Recognizing a SocA-like Panacea domain with a helical minibinder

A surface that mixes charged side chains, exposed backbone and nonpolar patches poses a problem of balance: burying a polar group costs it its water, and the partner must offer something in return. The target here, an antitoxin SocA-like Panacea domain-containing protein from Pasteurellaceae, presented such a surface to a three-helix binder of 69 residues. Both the structures and the binding outcomes described here were predicted by computer, not measured.

Target sequence: MAFDGEKALETLLYIANRCPIKDIYHIVKIQLFADRKHLERNGRFITGDNYIAMRNGPVASNAYNFLKVAKGENVYLLPEMINTIRDALEVENFSVKAKRSENIDYLSQSDIDCLDESIAENGNLSFAELNDKSHDSLWQEADRNNEILFEAFVKHSKNSEQLRSYLNG

Starting binder: QLLYASSERARRAALVQLRIYRHSISDARSPRRRRRLRERYSDFFRSRAARARTPEERRAWQEALRAAQ

Backbone model:
Amino acid sequence: MAFDGEKALETLLYIANRCPIKDIYHIVKIQLFADRKHLERNGRFITGDNYIAMRNGPVASNAYNFLKVAKGENVYLLPEMINTIRDALEVENFSVKAKRSENIDYLSQSDIDCLDESIAENGNLSFAELNDKSHDSLWQEADRNNEILFEAFVKHSKNSEQLRSYLNG
Amino acid sequence: QLLYASSERARRAALVQLRIYRHSISDARSPRRRRRLRERYSDFFRSRAARARTPEERRAWQEALRAAQ
Repeated sequence: MAFDGEKALETLLYIANRCPIKDIYHIVKIQLFADRKHLERNGRFITGDNYIAMRNGPVASNAYNFLKVAKGENVYLLPEMINTIRDALEVENFSVKAKRSENIDYLSQSDIDCLDESIAENGNLSFAELNDKSHDSLWQEADRNNEILFEAFVKHSKNSEQLRSYLNG
Repeated sequence: QLLYASSERARRAALVQLRIYRHSISDARSPRRRRRLRERYSDFFRSRAARARTPEERRAWQEALRAAQ
């Protein structure tokens, strides 16, 4: 999957500017459920991120790394990208603050629709509710800390047969 | 059969990515965004072709690159 790092940062800003509970966990789960919706409807993830089967459910690996950079952690990224992330996002004690508005040019209307719906549906859920929701059959497709393949997301979508036909066809 | 299955998997993966690219282009808000998408996907297809393990896999990614331009 072709990952779009510029779009990924604007997507995190979009969520962080609108999510009522602004911690790392809520933000990464909002993206997960938005990506599942977007795949079902449009045949792609929003940013093309890779998902990892972590203890607390599937997590977009690059989005999580961006949040870790904003927190001050060292990750393998170019210094220019690190500076760009830290100019846009701040993380303190797992609380996320957007330091600017997102550039909407990076987000299609379908991206926005799925993000808005996920924020409305999941933004006020408790940790326990989000955790339960994210530990379904999809999460079981991979061993802990291994990649959940794009094909697994297709397999576990409500319209898996139609989606496979669209993507292959 | 393993070579055929591997080649078919590579061809299918390239077609999926080309379809995702075309959908992303159609959804882009501006000419600038479309240009950046073309550049990103072209780089992605070149990178996959360069790392291809077989000539059939390389050709699949090169065909996706050509179709994206």

In the starting model, the binder's first helix ran past target M1, R44, Y166 and L167. The following loop met target I104 through L107, and the second helix faced target M1 through K7. Each step made two replacements in the running best and was compared with it.

Step 1. R19H and F44L changed a first-helix arginine that lay against target Y166 and L167, hydrogen-bonding to the Y166 backbone, and a second-helix phenylalanine resting on target M1 and A2. The variant was predicted to bind more weakly, and the starting design was kept. H19 retained only L167, and L44 only A2. Both shorter side chains apparently fell short of former partners, and either could have been responsible.

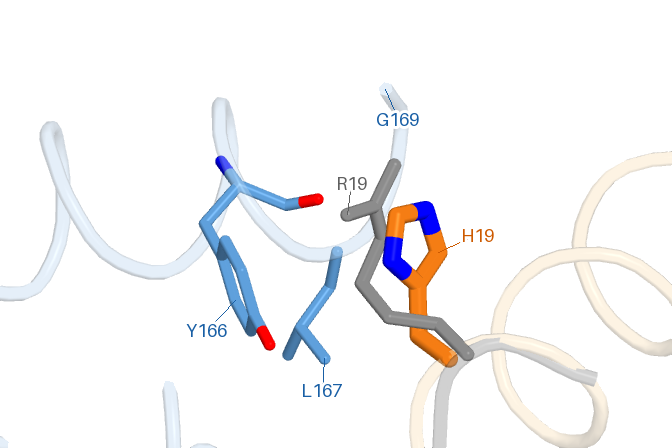
Binder replacement R19H beside target Y166, L167 and G169, with the old side chain gray, the new one orange and target residues blue. Each close-up shows one of several predicted models, with close polar atoms joined by dashes; a bond that most other predictions lack is treated as absent in the text.

Step 2. Q17N shortened a first-helix side chain touching target M1, while Y41W enlarged a second-helix ring touching target A2. Predicted affinity was higher, and this variant became the running best. N17 hydrogen-bonded to the M1 backbone, W41 covered both M1 and A2, and binder I20 gained contact with target F150. A well-placed amide and a broader ring plausibly held the target's N-terminus more snugly, though their contributions were not separated.

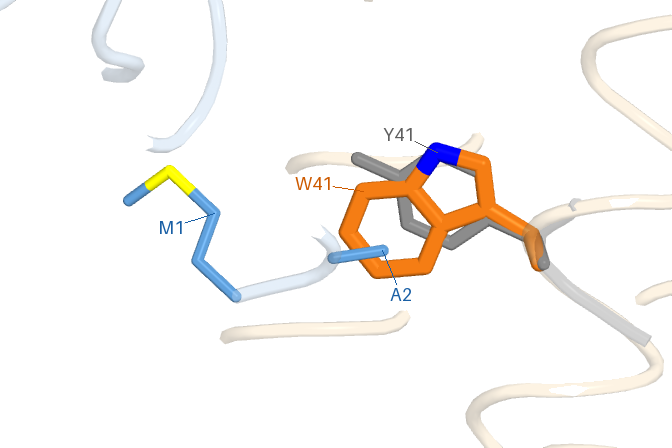
Binder replacement Y41W with target M1 and A2.

Step 3. V16R and S24F put larger residues on the first helix, where valine had contacted target L167 and serine had grazed target R44. The calculation saw little difference, and neither was adopted. R16 kept L167, reached target F150 and formed a salt bridge with target E151; F24 lay against target M1, R44 and I46. These added contacts did not explain the flat result.

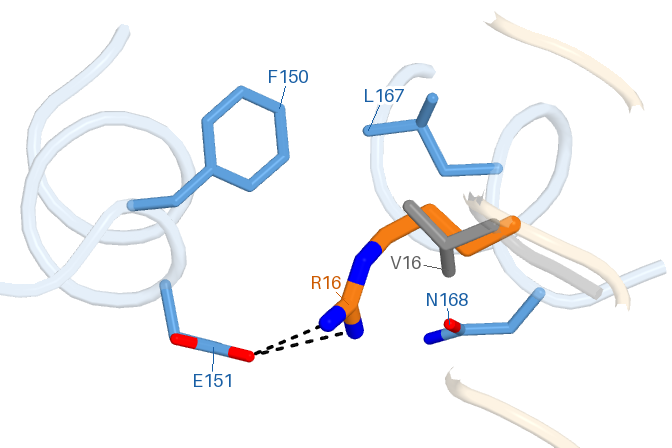
Binder replacement V16R with target F150, E151, L167 and N168.

Step 4. R29F and R40F exchanged two arginines for aromatic rings. In the loop, R29 had hydrogen-bonded to the backbone of target I104 and L107; on the second helix, R40 had bonded to the target F3 backbone and paired with target D4 and E6. The pair was strongly disfavored by the calculation and dropped. No reliable bound arrangement emerged. Phenylalanine cannot donate side-chain hydrogen bonds, a possible cause at either position.

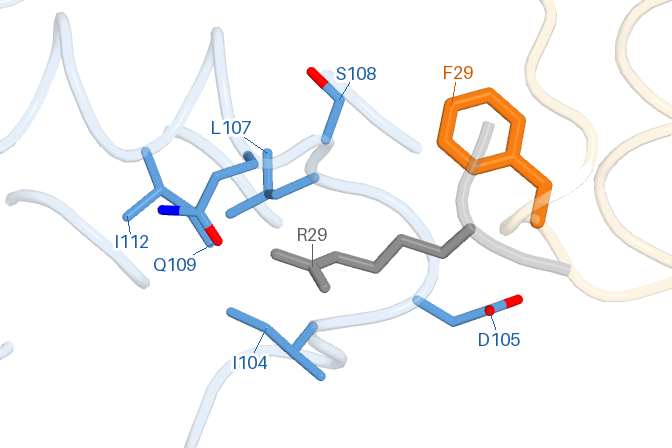
Binder replacement R29F, overlaid on the earlier design's pose, with target I104, D105, L107, S108, Q109 and I112.

Step 5. A5L and A68S altered alanines in the first and third helices, neither in consistent contact with the target. Predicted affinity hardly moved, and the running best stood. The new residues also stayed off the interface, presumably leaving recognition undisturbed.

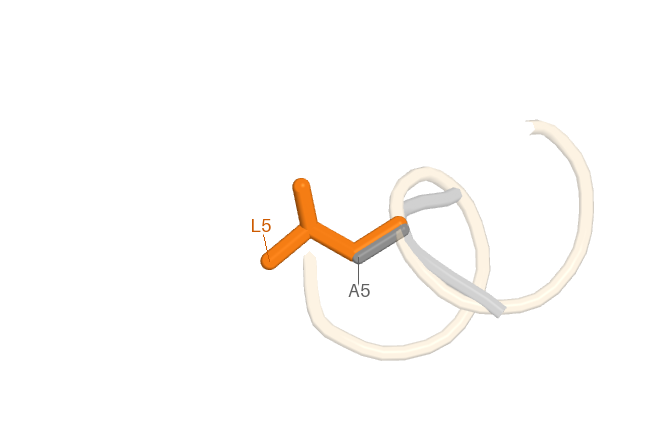
Binder replacement A5L, with no target residue near enough to draw.

Step 6. R12E reversed a first-helix charge that only brushed target N168, and R40I removed the arginine bonded to target F3, D4 and E6. This design was predicted to bind more tightly and took over as the running best. E12 remained marginal, I40 simply rested on D4, and binder R33 gained contact with target D105 while moving away from the like charge of target K7. The salt bridges at position 40 were thus dispensable in this combination. Less crowding of positive charge may have helped, but neither replacement could be credited alone.

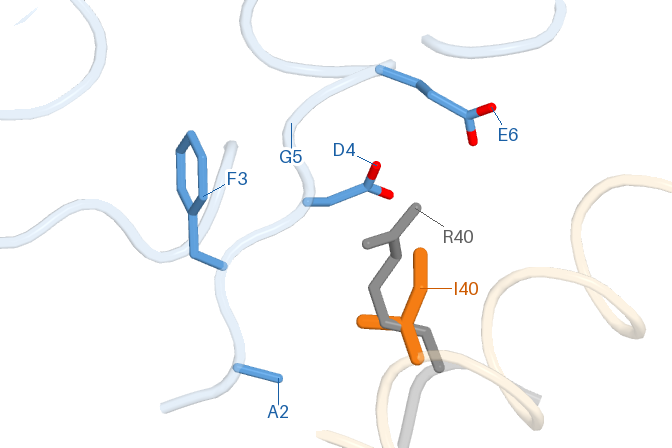
Binder replacement R40I with target A2, F3, D4, G5 and E6.

Step 7. H23N changed a first-helix histidine that touched target N42 and hydrogen-bonded to target R44, while E63Q neutralized a third-helix residue away from the interface. The calculation was indifferent, so both were left behind. N23 preserved the hydrogen bond without the ring's packing, suggesting that the ring itself contributed little.

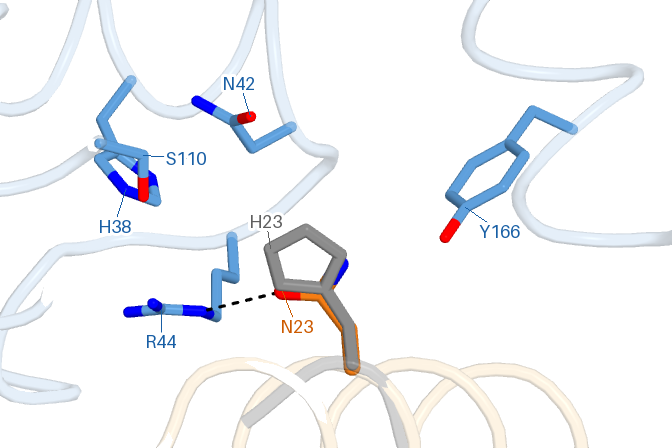
Binder replacement H23N with target H38, N42, R44, S110 and Y166.

Step 8. S30D replaced a loop serine hydrogen-bonded to target D105, and R36L a second-helix arginine paired with target E6. Predicted affinity was far lower, and the variant was discarded. The model could not place it with confidence. Aspartate would bring a negative charge up to D105, and leucine would leave E6 without its partner; either might have spoiled the match to this acidic region.

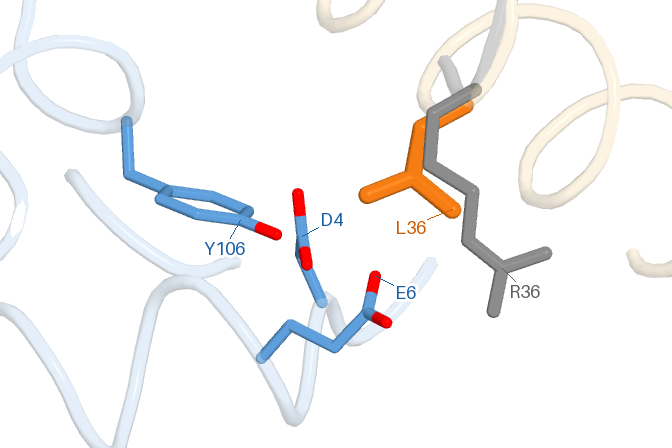
Binder replacement R36L, overlaid on the earlier design's pose, with target D4, E6 and Y106.

Step 9. R29Y changed the loop residue bonded to the backbone of target I104 and L107, and F44I the ring over target M1 and A2. Together they were expected to hurt binding severely and were not kept. No dependable complex was obtained. As in step 4, suspicion fell on the ring at position 29, whose hydroxyl would be a poor substitute for a charged donor, although I44 could have contributed.

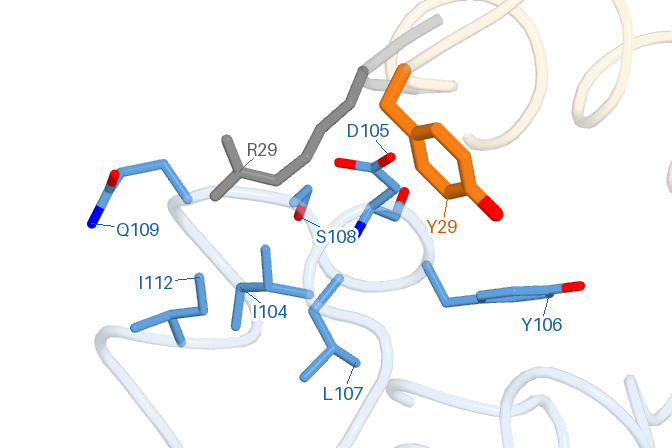
Binder replacement R29Y with target I104, D105, Y106, L107, S108, Q109 and I112.

Step 10. I20Q and D27S both lay on the first helix. Isoleucine had nestled against target M1, R44 and F150, while aspartate had paired with R44 and hydrogen-bonded to target S110. Binding was predicted to be about the same, leaving the running best unchanged. Q20 lost F150 but bonded to the target G43 backbone, and S27 made only glancing contacts. New hydrogen bonds from binder H23 to target N42 and binder S24 to target R44 may have offset the lost salt bridge.

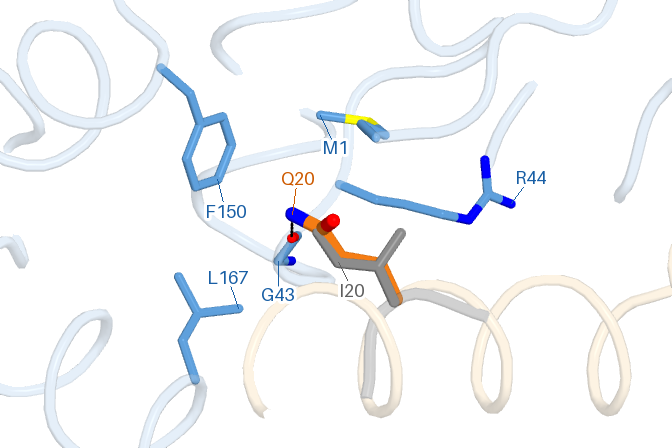
Binder replacement I20Q with target M1, G43, R44, F150 and L167.

Step 11. Q1S shortened the binder's first residue, which had no lasting target contact, and S24A removed a hydroxyl at the fringe of target R44. Neither advantage nor penalty was computed, and the pair was set aside. S1 stayed clear and A24 settled against R44, apparently too small a change to matter.

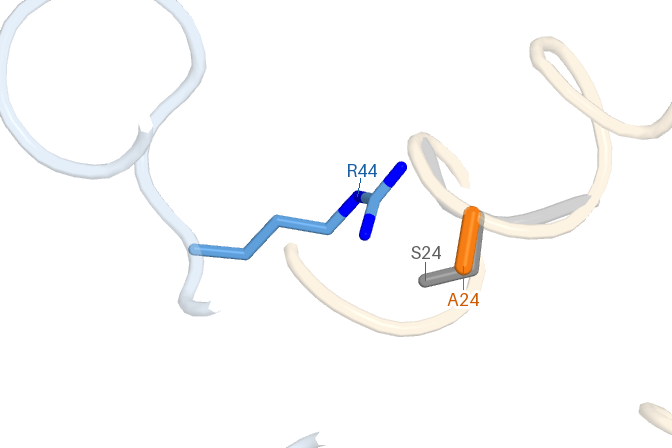
Binder replacement S24A with target R44.

Step 12. I20L reshaped the side chain against target M1, R44 and F150, and R29K exchanged the loop's backbone-binding arginine for lysine. Predicted affinity held level, so the running best remained. L20 kept the same partners, and K29 still hydrogen-bonded to the backbone of target I104 and L107, while several neighboring bonds rearranged. A flexible, positively charged donor seemed to be what this stretch of backbone required.

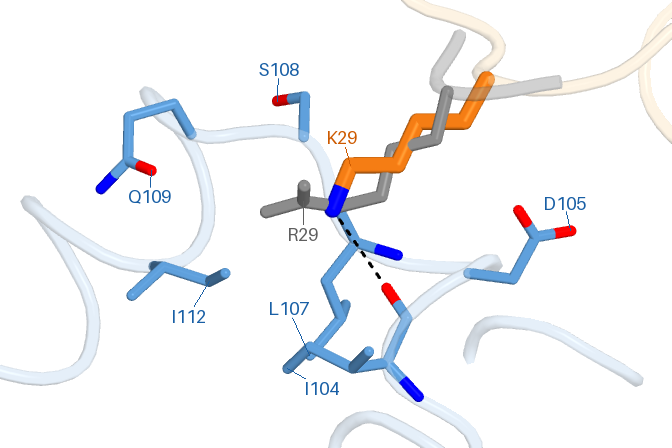
Binder replacement R29K with target I104, D105, L107, S108, Q109 and I112.

Step 13. I20F added a ring where isoleucine had met target M1, R44 and F150, and F44L took one away from target M1 and A2. The calculation disfavored the combination, which went no further. F20 additionally reached target L167, and L44 kept both partners. Binder H23 traded its hydrogen bond to target R44 for one to the N42 backbone, and binder D27 lost target S110. The same shifts had occurred harmlessly in step 12, so the contacts left the decline unexplained.

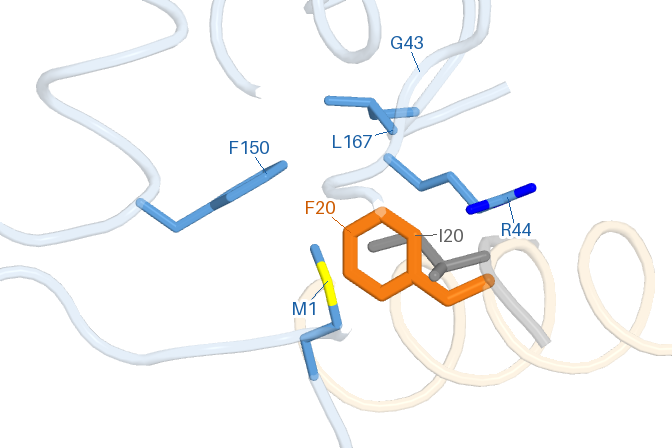
Binder replacement I20F with target M1, G43, R44, F150 and L167.

Step 14. S24M lengthened the residue bordering target R44, and R32E reversed a second-helix charge just within reach of target D105. Weaker binding was predicted, and the running best was retained. M24 lay on R44 and E32 had no stable contact; binder H23 lost R44, and binder D27 its bond to target S110. Methionine may have disturbed its neighbors, or glutamate may have been unwelcome near acidic D105.

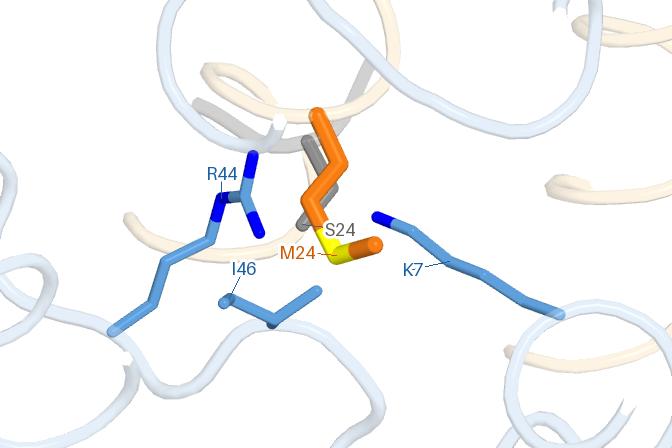
Binder replacement S24M with target K7, R44 and I46.

Step 15. H23I replaced the histidine touching target N42 and bonded to target R44, alongside F44L over target M1 and A2. The prediction was essentially unchanged, and neither was carried forward. I23 fitted against target G43, R44 and Y166, perhaps substituting packing for the hydrogen bond, while L44 kept its partners. Leucine at binder position 44 was therefore tolerable here, which cautioned against blaming it alone for steps 1 and 13.

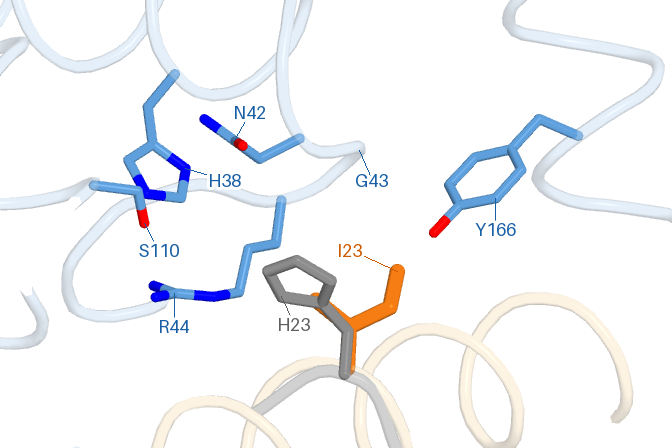
Binder replacement H23I with target H38, N42, G43, R44, S110 and Y166.

Step 16. R19Q changed the arginine bonded to the backbone of target Y166 and G169, and R33F the second-helix arginine that paired with target D4 and lay against D105 and Y106. The variant was predicted to bind much more weakly and was rejected. Its placement on the target was uncertain. Glutamine has less reach than arginine, and phenylalanine offers an acid no countercharge, so either loss could have been decisive.

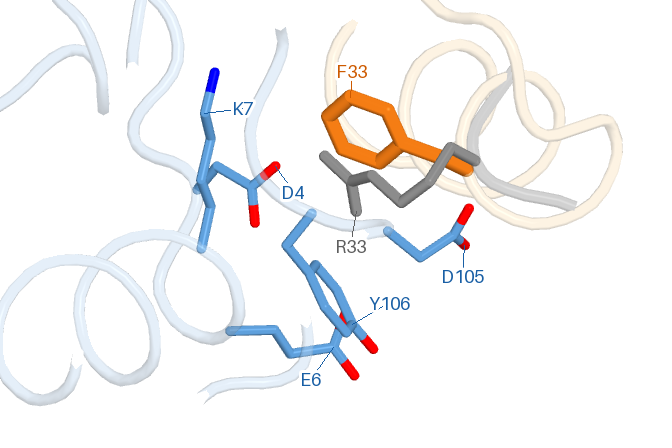
Binder replacement R33F, overlaid on the earlier design's pose, with target D4, E6, K7, D105 and Y106.

Step 17. L15S and R32N trimmed residues on the first and second helices that skimmed target L167 and D105, respectively. No appreciable change in affinity was predicted, and the running best stayed. Neither new residue held a contact. Losing the positive charge at position 32 seemed harmless, so step 14 more likely reflected the added negative charge or the methionine.

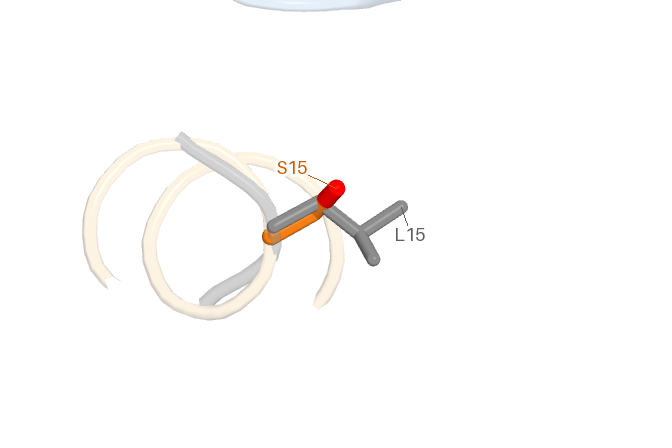
Binder replacement L15S, with no target residue within drawing range.

Step 18. R29W replaced the donor to the backbone of target I104 and L107, while W41M replaced the ring covering target M1 and A2. Computed affinity fell sharply, and the pair was abandoned. The model found no convincing way to seat it. Every aromatic residue tried at position 29 had now accompanied a large predicted loss, implicating that position, although each came with a second replacement.

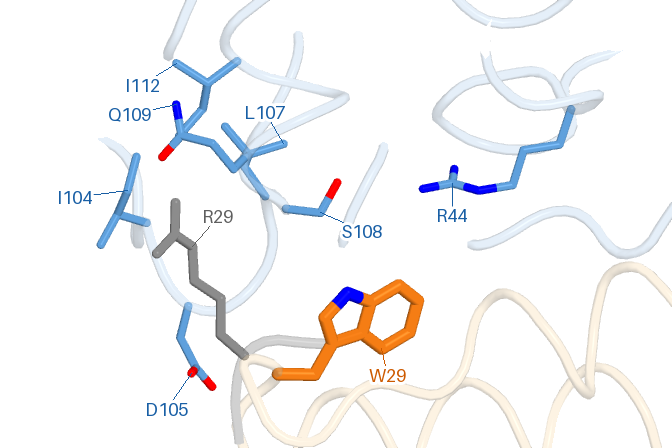
Binder replacement R29W, overlaid on the earlier design's pose, with target R44, I104, D105, L107, S108, Q109 and I112.

Step 19. H23S shrank the residue against target N42 and R44, and W41Y restored the original tyrosine where tryptophan had spanned target M1 and A2. The calculation rated this about level with the running best, which was kept. S23 still hydrogen-bonded to R44, Y41 touched only A2, and binder D27 lost target S108 and S110. Tolerance of tyrosine hinted that N17 had mattered in step 2, though the accompanying serine prevented a clean comparison.

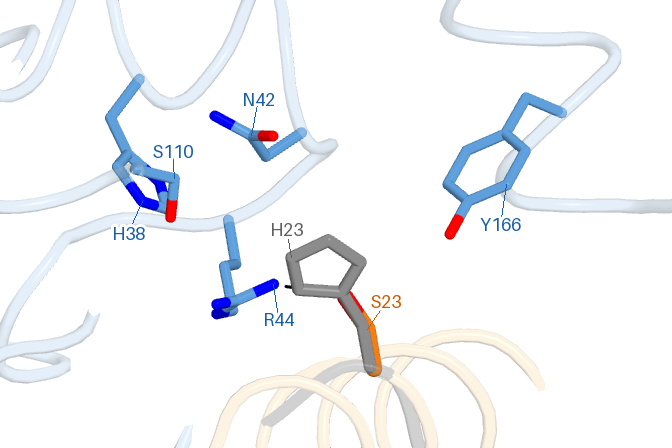
Binder replacement H23S with target H38, N42, R44, S110 and Y166.

The best design overall was that of step 6, carrying R12E, Q17N, R40I and Y41W. It was predicted to bind far more tightly than the start, with a confidently modelled interface.

Final binder: QLLYASSERAREAALVNLRIYRHSISDARSPRRRRRLREIWSDFFRSRAARARTPEERRAWQEALRAAQ

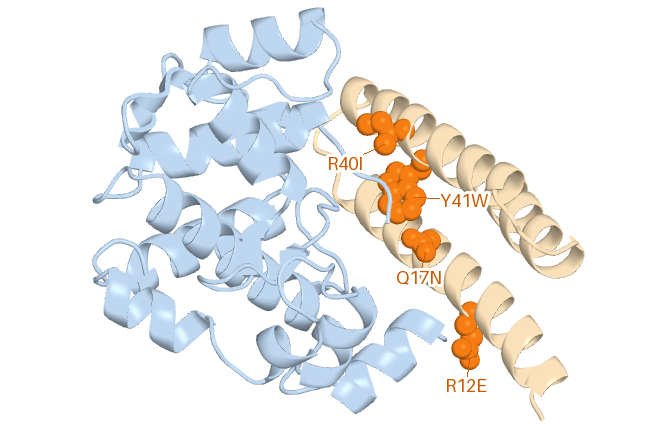
The whole final complex, with the target pale blue, the binder pale orange and side chains differing from the start as orange spheres.

For this target, the predictions favored positively charged donors facing exposed backbone and acids. The clearest case was arginine or lysine at binder position 29, against the backbone of target I104 and L107. On the evidence of paired replacements, they also favored keeping binder R19 at the target's C-terminus, R33 at target D4, R36 at target E6 and S30 at target D105. Binder position 40 needed no charge, and isoleucine served there.

At the target's N-terminus, the favored arrangement was binder N17 bonding to the M1 backbone, with aromatic residues at binder positions 41 and 44 covering M1 and A2. Binder position 20 accepted isoleucine, leucine or glutamine, and position 23 varied freely among the residues tried; extra contacts from positions 16 and 24 brought no predicted gain. The calculations argued most consistently against rings at position 29 and, less certainly, against acids near target D105 or the removal of the arginines at 19, 33 and 36.